Target, ribonuclease HI from Oscillospiraceae: MNAKAYVDGSYNAATRVYGAGAVLFLGGDDKPILLSQSGNHPAFVNSRNVAGEVMAAILVIEACKRIPGLGELTIYYDYAGIECWANGNWRANTILSREYREAVRSLPFKISFRKVKAHSGDLNNEKADRLAKEACGL

Starting nanobody: QVQLVESGGGLVQPGGSLRLSCVASGFTSILASMNWFRQAPGKEREFVAGVDIFGTKTYYADSVKGRFTVSRDDAKNTVYLQMNSLKPEDTGVYYCKRYEFVSSRDLWGQGTQVTVSS

Computed backbone of the complex, before any changes:
Amino acid sequence: MNAKAYVDGSYNAATRVYGAGAVLFLGGDDKPILLSQSGNHPAFVNSRNVAGEVMAAILVIEACKRIPGLGELTIYYDYAGIECWANGNWRANTILSREYREAVRSLPFKISFRKVKAHSGDLNNEKADRLAKEACGL
Amino acid sequence: QVQLVESGGGLVQPGGSLRLSCVASGFTSILASMNWFRQAPGKEREFVAGVDIFGTKTYYADSVKGRFTVSRDDAKNTVYLQMNSLKPEDTGVYYCKRYEFVSSRDLWGQGTQVTVSS
């Protein structure tokens, strides 16, 4: 079975809270699993909406680790670091980016990445964006 | 070397309160969940309460909702379990479990005894 997920992040500057939003599809199922969460950890919060998008990718990865027999996860992302930290094209300079890169390298399934331009009309990316904004109170 | 040390257990009357602590040391990853489990004599270890790997979402077993509160203090690398309105069925050894995202490893403390008895 393969999975695909759309991830996005947001940041509420008034409260200094980042929000994570994800839309996860399993196999050929057209009904997604919706994931969202907020955070304010001091080590991550200065990465603003990027912290949210990385958090969304981590939520998807954790959900996928619990799926027996998962072959491949494809992550559709907006922020280039989601792929570039994972494949080593970008130096991981923050605690968050280093932890993310290390985790991606040790997965029990194959992972691949597809960039989606934010606000391009992709309905799943827009839903992930909305989930991220709602998670951080926007 | 990651270590987890639980403390705060003891003997308490029904209706009483206890506050458990689990101190983590030697870890290099901060994306980690911290969970409380308990084990009564002759039973399997069961989930009680926990905090997710981001430290913002908490979870509770149905049997403790409204009575127990889990919290985290990142500055002290400590997770707490505030147990109120204790009942005899809450008796057991309470264990702290740490799950680290990077390694996907579970680490267990040695446990602290909680006894709720008249």
């Amino acid at each position: 079975m393969n999975a695909k997920a759309y991830v996005d992040g947001s940041y509420n500057a008034a409260t200094r809270v980042y929000g994570a939003g994800a839309v996860l599809f399993l196999g050929g199922d057209d009904k997604p699993i919706l994931l969202s969460q907020s955070g304010n950890h001091p080590a991550f919060v200065n990465s603003r909406n990027v912290a949210g998008e990385v958090m969304a990718a981590i939520l998807v990865i954790e959900a996928c680790k619990r799926i027996p027999g998962l072959g491949e996860l494809t992550i559709y992302y907006d922020y280039a670091g989601i792929e570039c930290w994972a494949n080593g094209n970008w130096r991981a300079n923050t605690i968050l980016s280093r932890e993310y890169r290390e985790a991606v390298r040790s997965l029990p399934f194959k992972i691949s990445f597809r960039k989606v331009k934010a606000h391009s009309g992709d309905l799943n990316n827009e839903k992930a964006d909305r989930l991220a904004k709602e998670a951080c109170g926007l | 070397q990651v270590q987890l040390v639980e403390s705060g257990g003891g003997l308490v009357q029904p209706g009483g309160s206890l506050r458990l602590s689990c101190v983590a040391s030697g870890f290099t990853s901060i994306l980690a969940s911290m969970n409380w489990f308990r084990q009564a004599p002759g039973k399997e270890r069961e989930f009680v309460a926990g905090v997710d790997i981001f430290g913002t979402k908490t979870y509770y077993a149905d049997s403790v909702k409204g009575r127990f509160t889990v919290s985290r203090d990142d500055a002290k690398n400590t997770v707490y379990l505030q147990m109120n309105s204790l009942k005899p069925e809450d008796t057991g050894v309470y264990y702290c479990k740490r799950y680290e995202f990077v390694s996907s490893r579970d680490l267990w403390g040695q446990g602290t005894q909680v006894t709720v008895s008249s």

The site combines a helical face of the target (M55, I58, L59, E62, K65, E99, E102), a strand (Q37 to G39) and the loop that follows it (N40 to F44). It offers a hydrophobic patch bordered by charged and polar groups. Nothing here is tested at the bench: the structures and all effects on binding are model predictions. Numbering is sequential along each chain, not by an antibody scheme. Edited residues always belong to the binder, and the partners they touch belong to the target.

Step 1 is F101→D in CDR3. F101 rests against the target's I58, I61, E62 and A103, and its backbone hydrogen-bonds to K65. The variant ranks far lower than the starting design, and the model cannot place it reliably. Aspartate removes the ring and puts a negative charge near E62, both plausible costs.

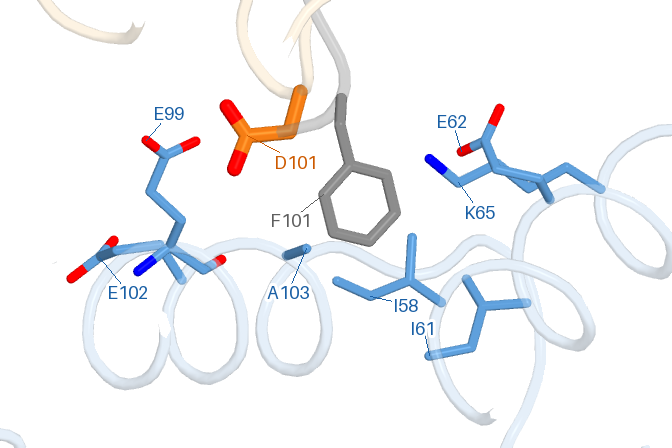
F101→D overlaid on the earlier pose near target I58, I61, E62 and K65, with the old side chain gray, the new one orange and target residues blue. Each close-up shows one of several predicted models, with close polar atoms joined by dashes; the text counts only contacts that most of the models share.

Step 2 makes L31→F/F54→W/F101→Y. In CDR1, L31 touches F44 and E99, while F54 in CDR2 covers M55, I58 and L59, and F101 lies on the helices. The modelled interaction gets much weaker, with no dependable docking. Every replacement is bigger, so crowding is possible, but no single edit can be blamed.

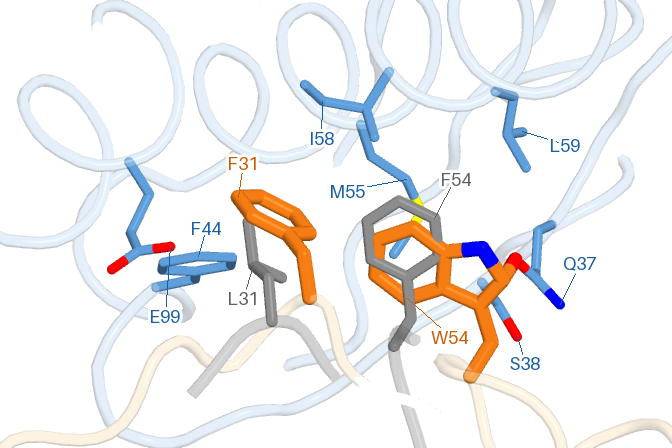
L31→F/F54→W with target F44, M55, I58, L59 and E99.

Step 3 tries D52→Y/T56→W/S104→F. D52 and T56 hydrogen-bond to Q37, T56 also to the backbone of S38, and S104 to K65. This design ranks far lower and finds no settled position. Trading small polar groups for large rings probably sacrifices those bonds and demands extra room.

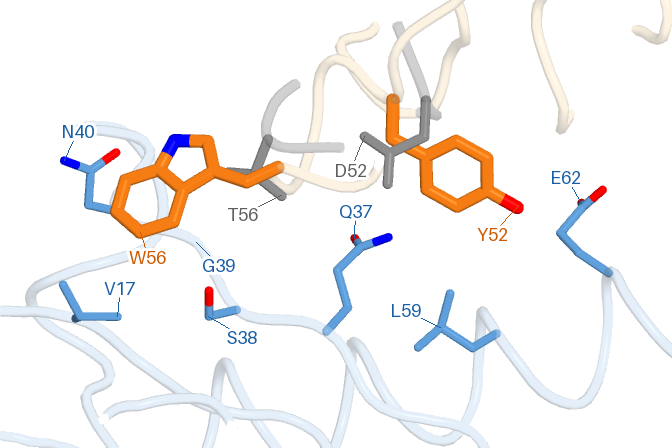
D52→Y/T56→W beside target Q37, S38, G39 and N40.

Step 4 combines S33→E/K57→I/F101→L. S33 has no lasting partner, K57 grazes Q37, and F101 sits against I58 and its neighbours. The result is a steep drop in rank and an uncertain complex. Leucine may fill the ring's space poorly, or the added glutamate may be unwelcome near an acidic face.

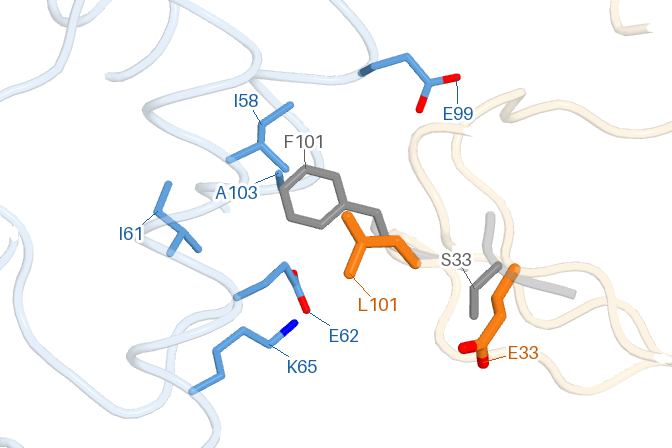
S33→E/F101→L with target I58, I61, E62 and K65.

Step 5 is V102→A. The binder's V102 lies against the target's E99 and E102, with a backbone hydrogen bond to S106. The modelled interaction gets much stronger, and this becomes the running best. Alanine still touches both glutamates, although the S106 bond is gone. The contacts do not explain the gain; perhaps a smaller side chain lets CDR3 settle more easily.

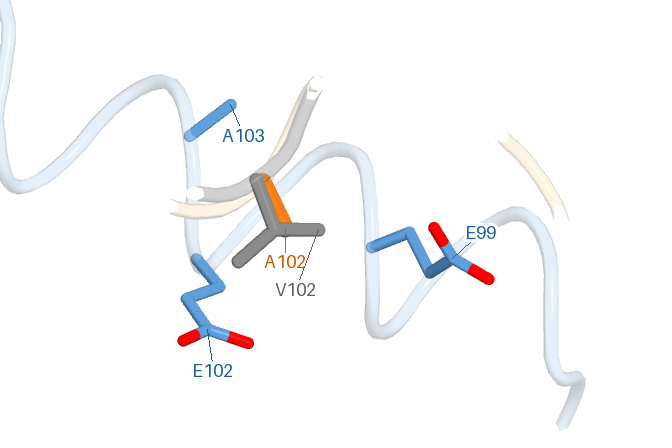
V102→A next to target E99, E102 and A103.

Step 6 applies S29→R/I53→G/A102→S to that design. S29 hydrogen-bonds to E99, I53 brushes I58 and E62, and A102 meets E99 and E102. It ranks lower than the running best. R29 leans on E99 without the hydrogen bond, G53 has no steady partner, and S102 reaches only E102. Binder D52 gains packing against Q37, but I30 loses I95, T56 its bond to Q37, and F101 its contact with A103. These scattered losses probably add up.

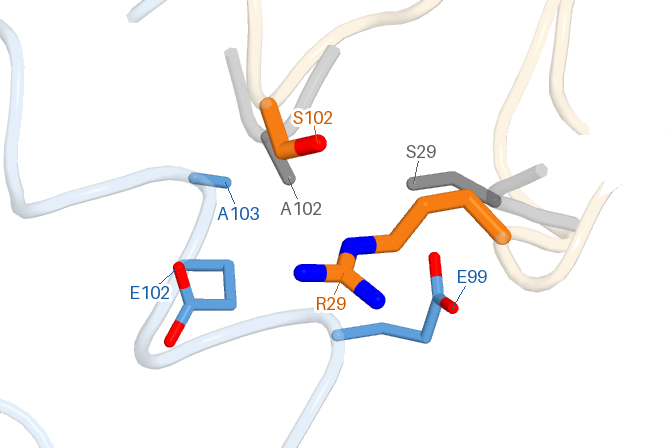
S29→R/A102→S with target E99, E102 and A103.

Step 7 is Y99→V/F101→R/A102→L, all in CDR3. Y99 hydrogen-bonds to E62 and K65, F101 covers I58 and I61, and A102 adjoins E99 and E102. The predicted interaction weakens sharply, and no trustworthy arrangement emerges. Losing the tyrosine's bonds, charging position 101 and enlarging position 102 could each contribute.

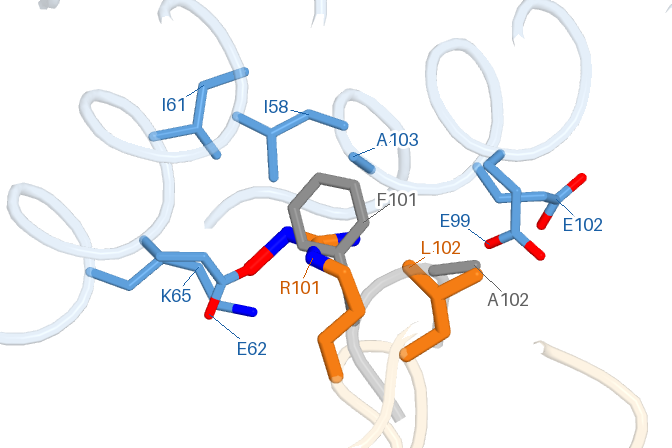
F101→R/A102→L near target I58, E62, E99 and E102.

Step 8 repeats F101→D, now alongside A102. The phenylalanine still contacts I58, I61, E62 and A103. Again the variant ranks far lower and cannot be placed with confidence. The benefit of alanine next door evidently does not offset an acid on this surface.

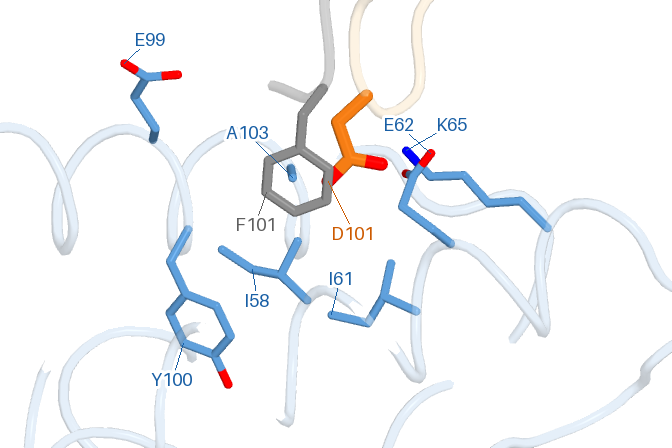
F101→D overlaid on the earlier pose, with target I58, I61, E62 and A103.

Step 9 makes L31→V/I53→V/G55→V. L31 touches F44 and bonds to E99 through its backbone, I53 skims I58 and E62, and G55 has no regular partner. The modelled interaction gets stronger, and all three edits enter the running best. V31 now meets I58 and E99, V53 grazes H41, and V55 lies on Q37 and S38. Binder F54 gains F44 and a backbone hydrogen bond to Y18, while T56 pairs backbone to backbone with S38. I30 gives up I95, and D52 and F54 let go of Q37. A better seating of CDR2 along the strand may explain the gain, though the edits cannot be separated.

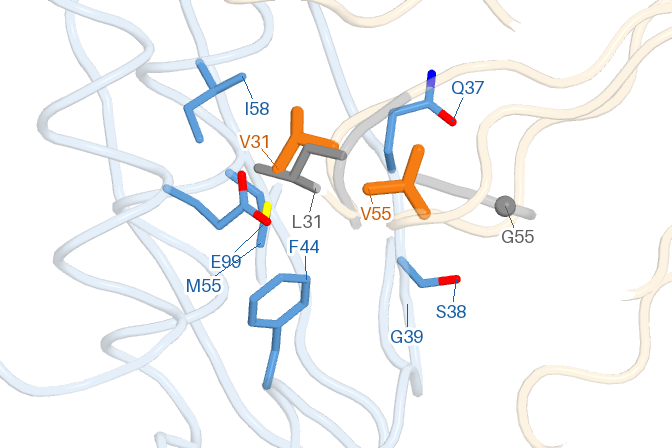
L31→V/G55→V with target Q37, S38, F44, I58 and E99.

Step 10 tries V31→L/T56→I/Y99→I. V31 contacts I58 and E99, T56 bonds to the S38 backbone, and Y99 to E62. The design falls far below the running best. L31 keeps the same partners, and I56 retains the backbone pairing while spreading over S38, G39 and N40. I99, however, loses the target. Binder V55 picks up M55, but F54 loses L59, D74 loses H41, and F101 no longer bonds to K65. Removing the tyrosine may have loosened CDR3.

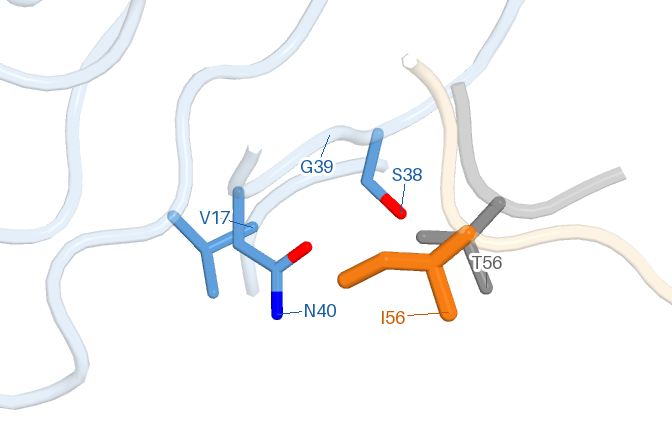
T56→I against target S38, G39 and N40.

Step 11 is V53→I/T56→I/R105→K. V53 only brushes H41, T56 pairs with S38, and R105 makes no steady contact. The rank is essentially unchanged, so the running best stays. I53 and K105 behave like their predecessors, I56 again covers S38 to N40, and binder V31 gains F44. Isoleucine thus seems tolerated at 56, which points to the other edits as the cause of the drop in step 10.

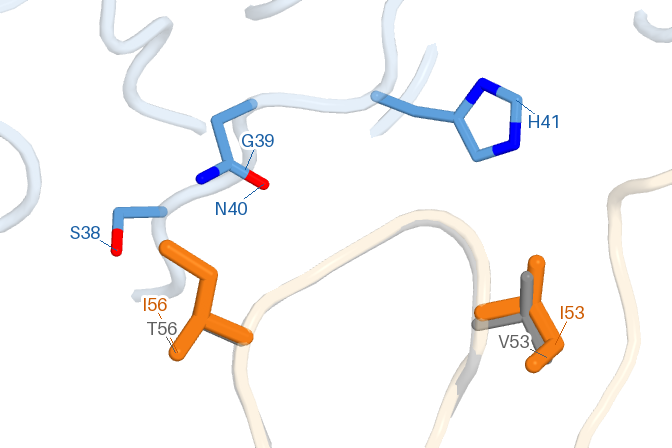
V53→I/T56→I with target S38, G39, N40 and H41.

Step 12 combines I30→R/F54→Y/Y99→D. I30 nestles against H41 and F44, F54 against F44, M55 and L59, and Y99 bonds to E62. The modelled interaction is far weaker, leaving the binder without a clear position. Likely causes are polar groups entering hydrophobic contacts and an aspartate facing the acidic E62.

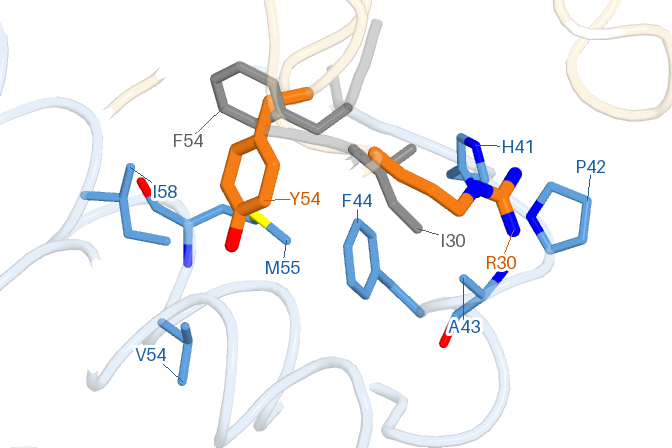
I30→R/F54→Y overlaid on the earlier pose, near target H41, F44, M55 and I58.

Step 13 makes S29→I/F101→Y/S104→G. S29 hydrogen-bonds to E99 and S104 to K65, while F101 now rests on E62 and keeps its backbone bond to K65. This variant ranks much lower, with no reliable complex. Both serine hydroxyls are gone, which could be enough. Tyrosine at 101 also appeared in step 2, but in neither case alone.

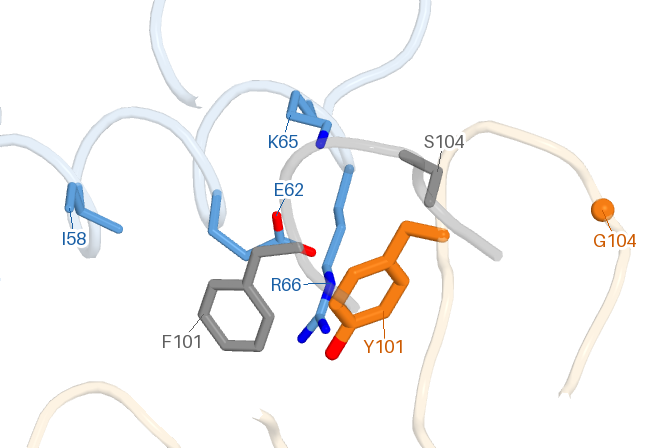
F101→Y/S104→G overlaid on the earlier pose, with target I58, E62, K65 and R66.

Step 14 is I30→Q. I30 sits against H41 and F44, and its backbone bonds to E99. The predicted interaction gets much weaker. Glutamine keeps those same contacts, yet the binder shifts, with V31 leaving I58 and D74 leaving H41. Touching the same residues is apparently not enough: a branched hydrophobic side chain probably holds CDR1 against F44 better than a flexible amide does.

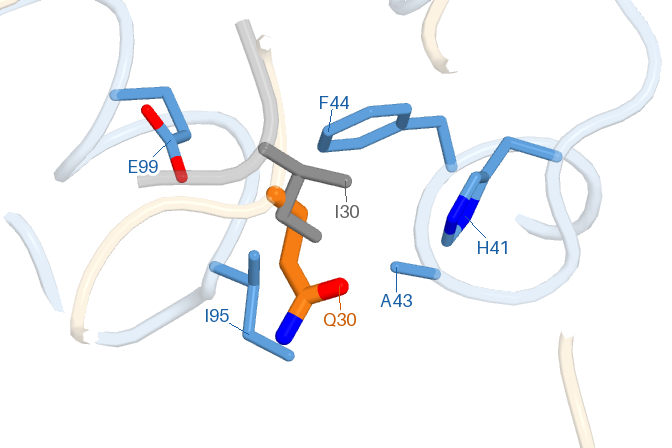
I30→Q beside target H41, F44, I95 and E99.

Step 15 tries S29→N/V31→N/T56→S. S29 bonds to E99, V31 touches I58 and E99, and T56 bonds to S38. The rank drops steeply, and the docking becomes uncertain. An amide against the hydrophobic I58 is one plausible cause, although the other edits may share the cost.

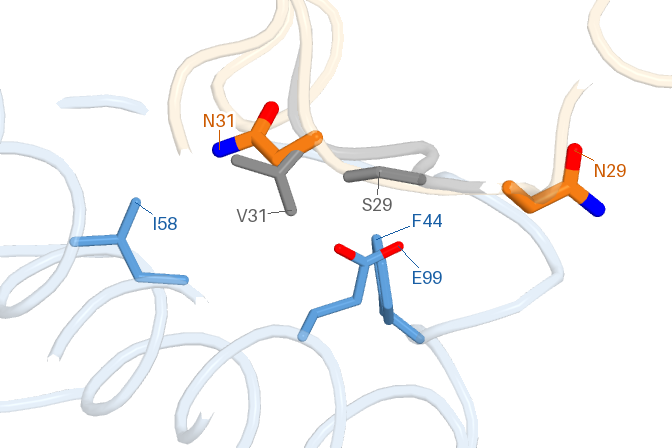
S29→N/V31→N overlaid on the earlier pose, with target F44, I58 and E99.

Step 16 is T56→Q/F101→K/S104→Q. T56 pairs with S38, F101 lies on E62, and S104 bonds to K65. It ranks far below the running best, and the model settles on no convincing placement. Lysine might be expected to suit E62, but it lacks a ring's broad surface and may be repelled by K65.

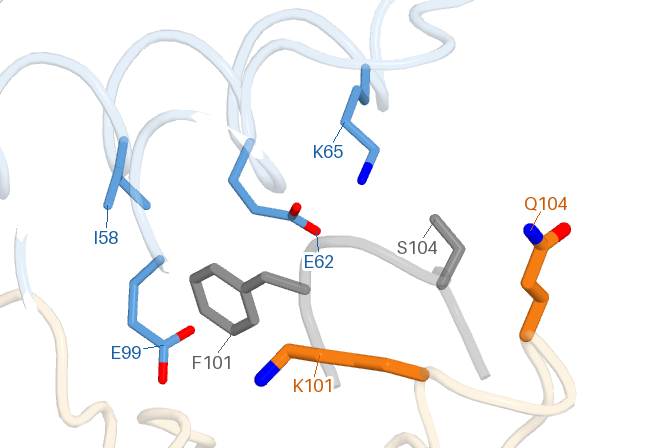
F101→K/S104→Q overlaid on the earlier pose, near target I58, E62 and K65.

Step 17 makes T56→L/K57→R/F101→W. T56 bonds to the S38 backbone, K57 rests on Q37, and F101 on E62. The modelled interaction gets stronger, and this becomes the running best. L56 keeps the backbone pairing and covers S38, G39 and N40, while R57 stays on Q37. W101 spans I58, L59 and E62 and preserves the backbone bond to K65. Wider nonpolar coverage on both strand and helix is the likely reason, though no edit is isolated.

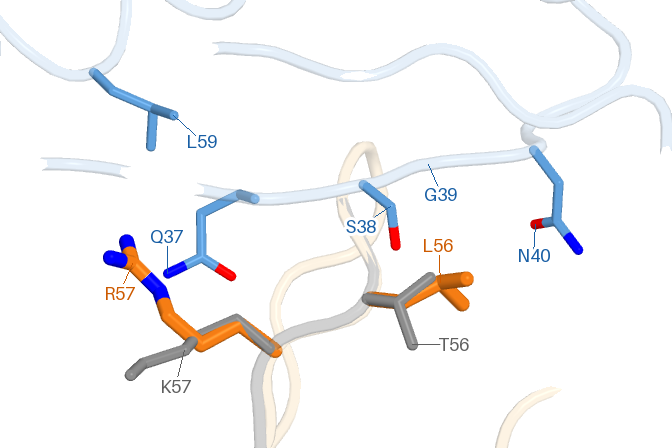
T56→L/K57→R along target Q37, S38, G39 and N40.

The best design overall comes from step 17 and carries L31→V/I53→V/G55→V/T56→L/K57→R/F101→W/V102→A. It ranks far higher than the start, and its interface is predicted with confidence.

Final nanobody: QVQLVESGGGLVQPGGSLRLSCVASGFTSIVASMNWFRQAPGKEREFVAGVDVFVLRTYYADSVKGRFTVSRDDAKNTVYLQMNSLKPEDTGVYYCKRYEWASSRDLWGQGTQVTVSS

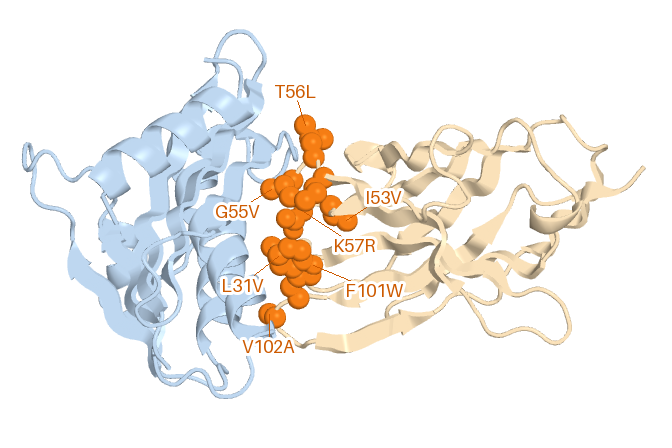
The whole final complex, with the target pale blue, the binder pale orange and the side chains that differ from the start as orange spheres.

Against this target, the predictions favor hydrophobic side chains on the central patch: binder I30 on H41 and F44, V31 on I58, F54 on F44, M55 and L59, and a large nonpolar ring at 101, with tryptophan reaching I58, L59 and E62. Position 102 does best with a small residue, alanine. Along the target's strand, they favor backbone pairing between position 56 and S38, flanked by packing from V55, L56 and R57. At the rim, the best design keeps hydrogen bonds from binder S29 to E99 and from Y99 to E62, and its framework helps, with R72 bonding to N40 and D74 resting on H41 and P42.

The clearest things to avoid, each shown by a lone edit, are aspartate at 101 and glutamine at 30. With less certainty, since the edits came in groups, the predictions also disfavor positive charge or tyrosine at 101, replacing S29, F54 or Y99, and crowding several new aromatic rings into the interface at once.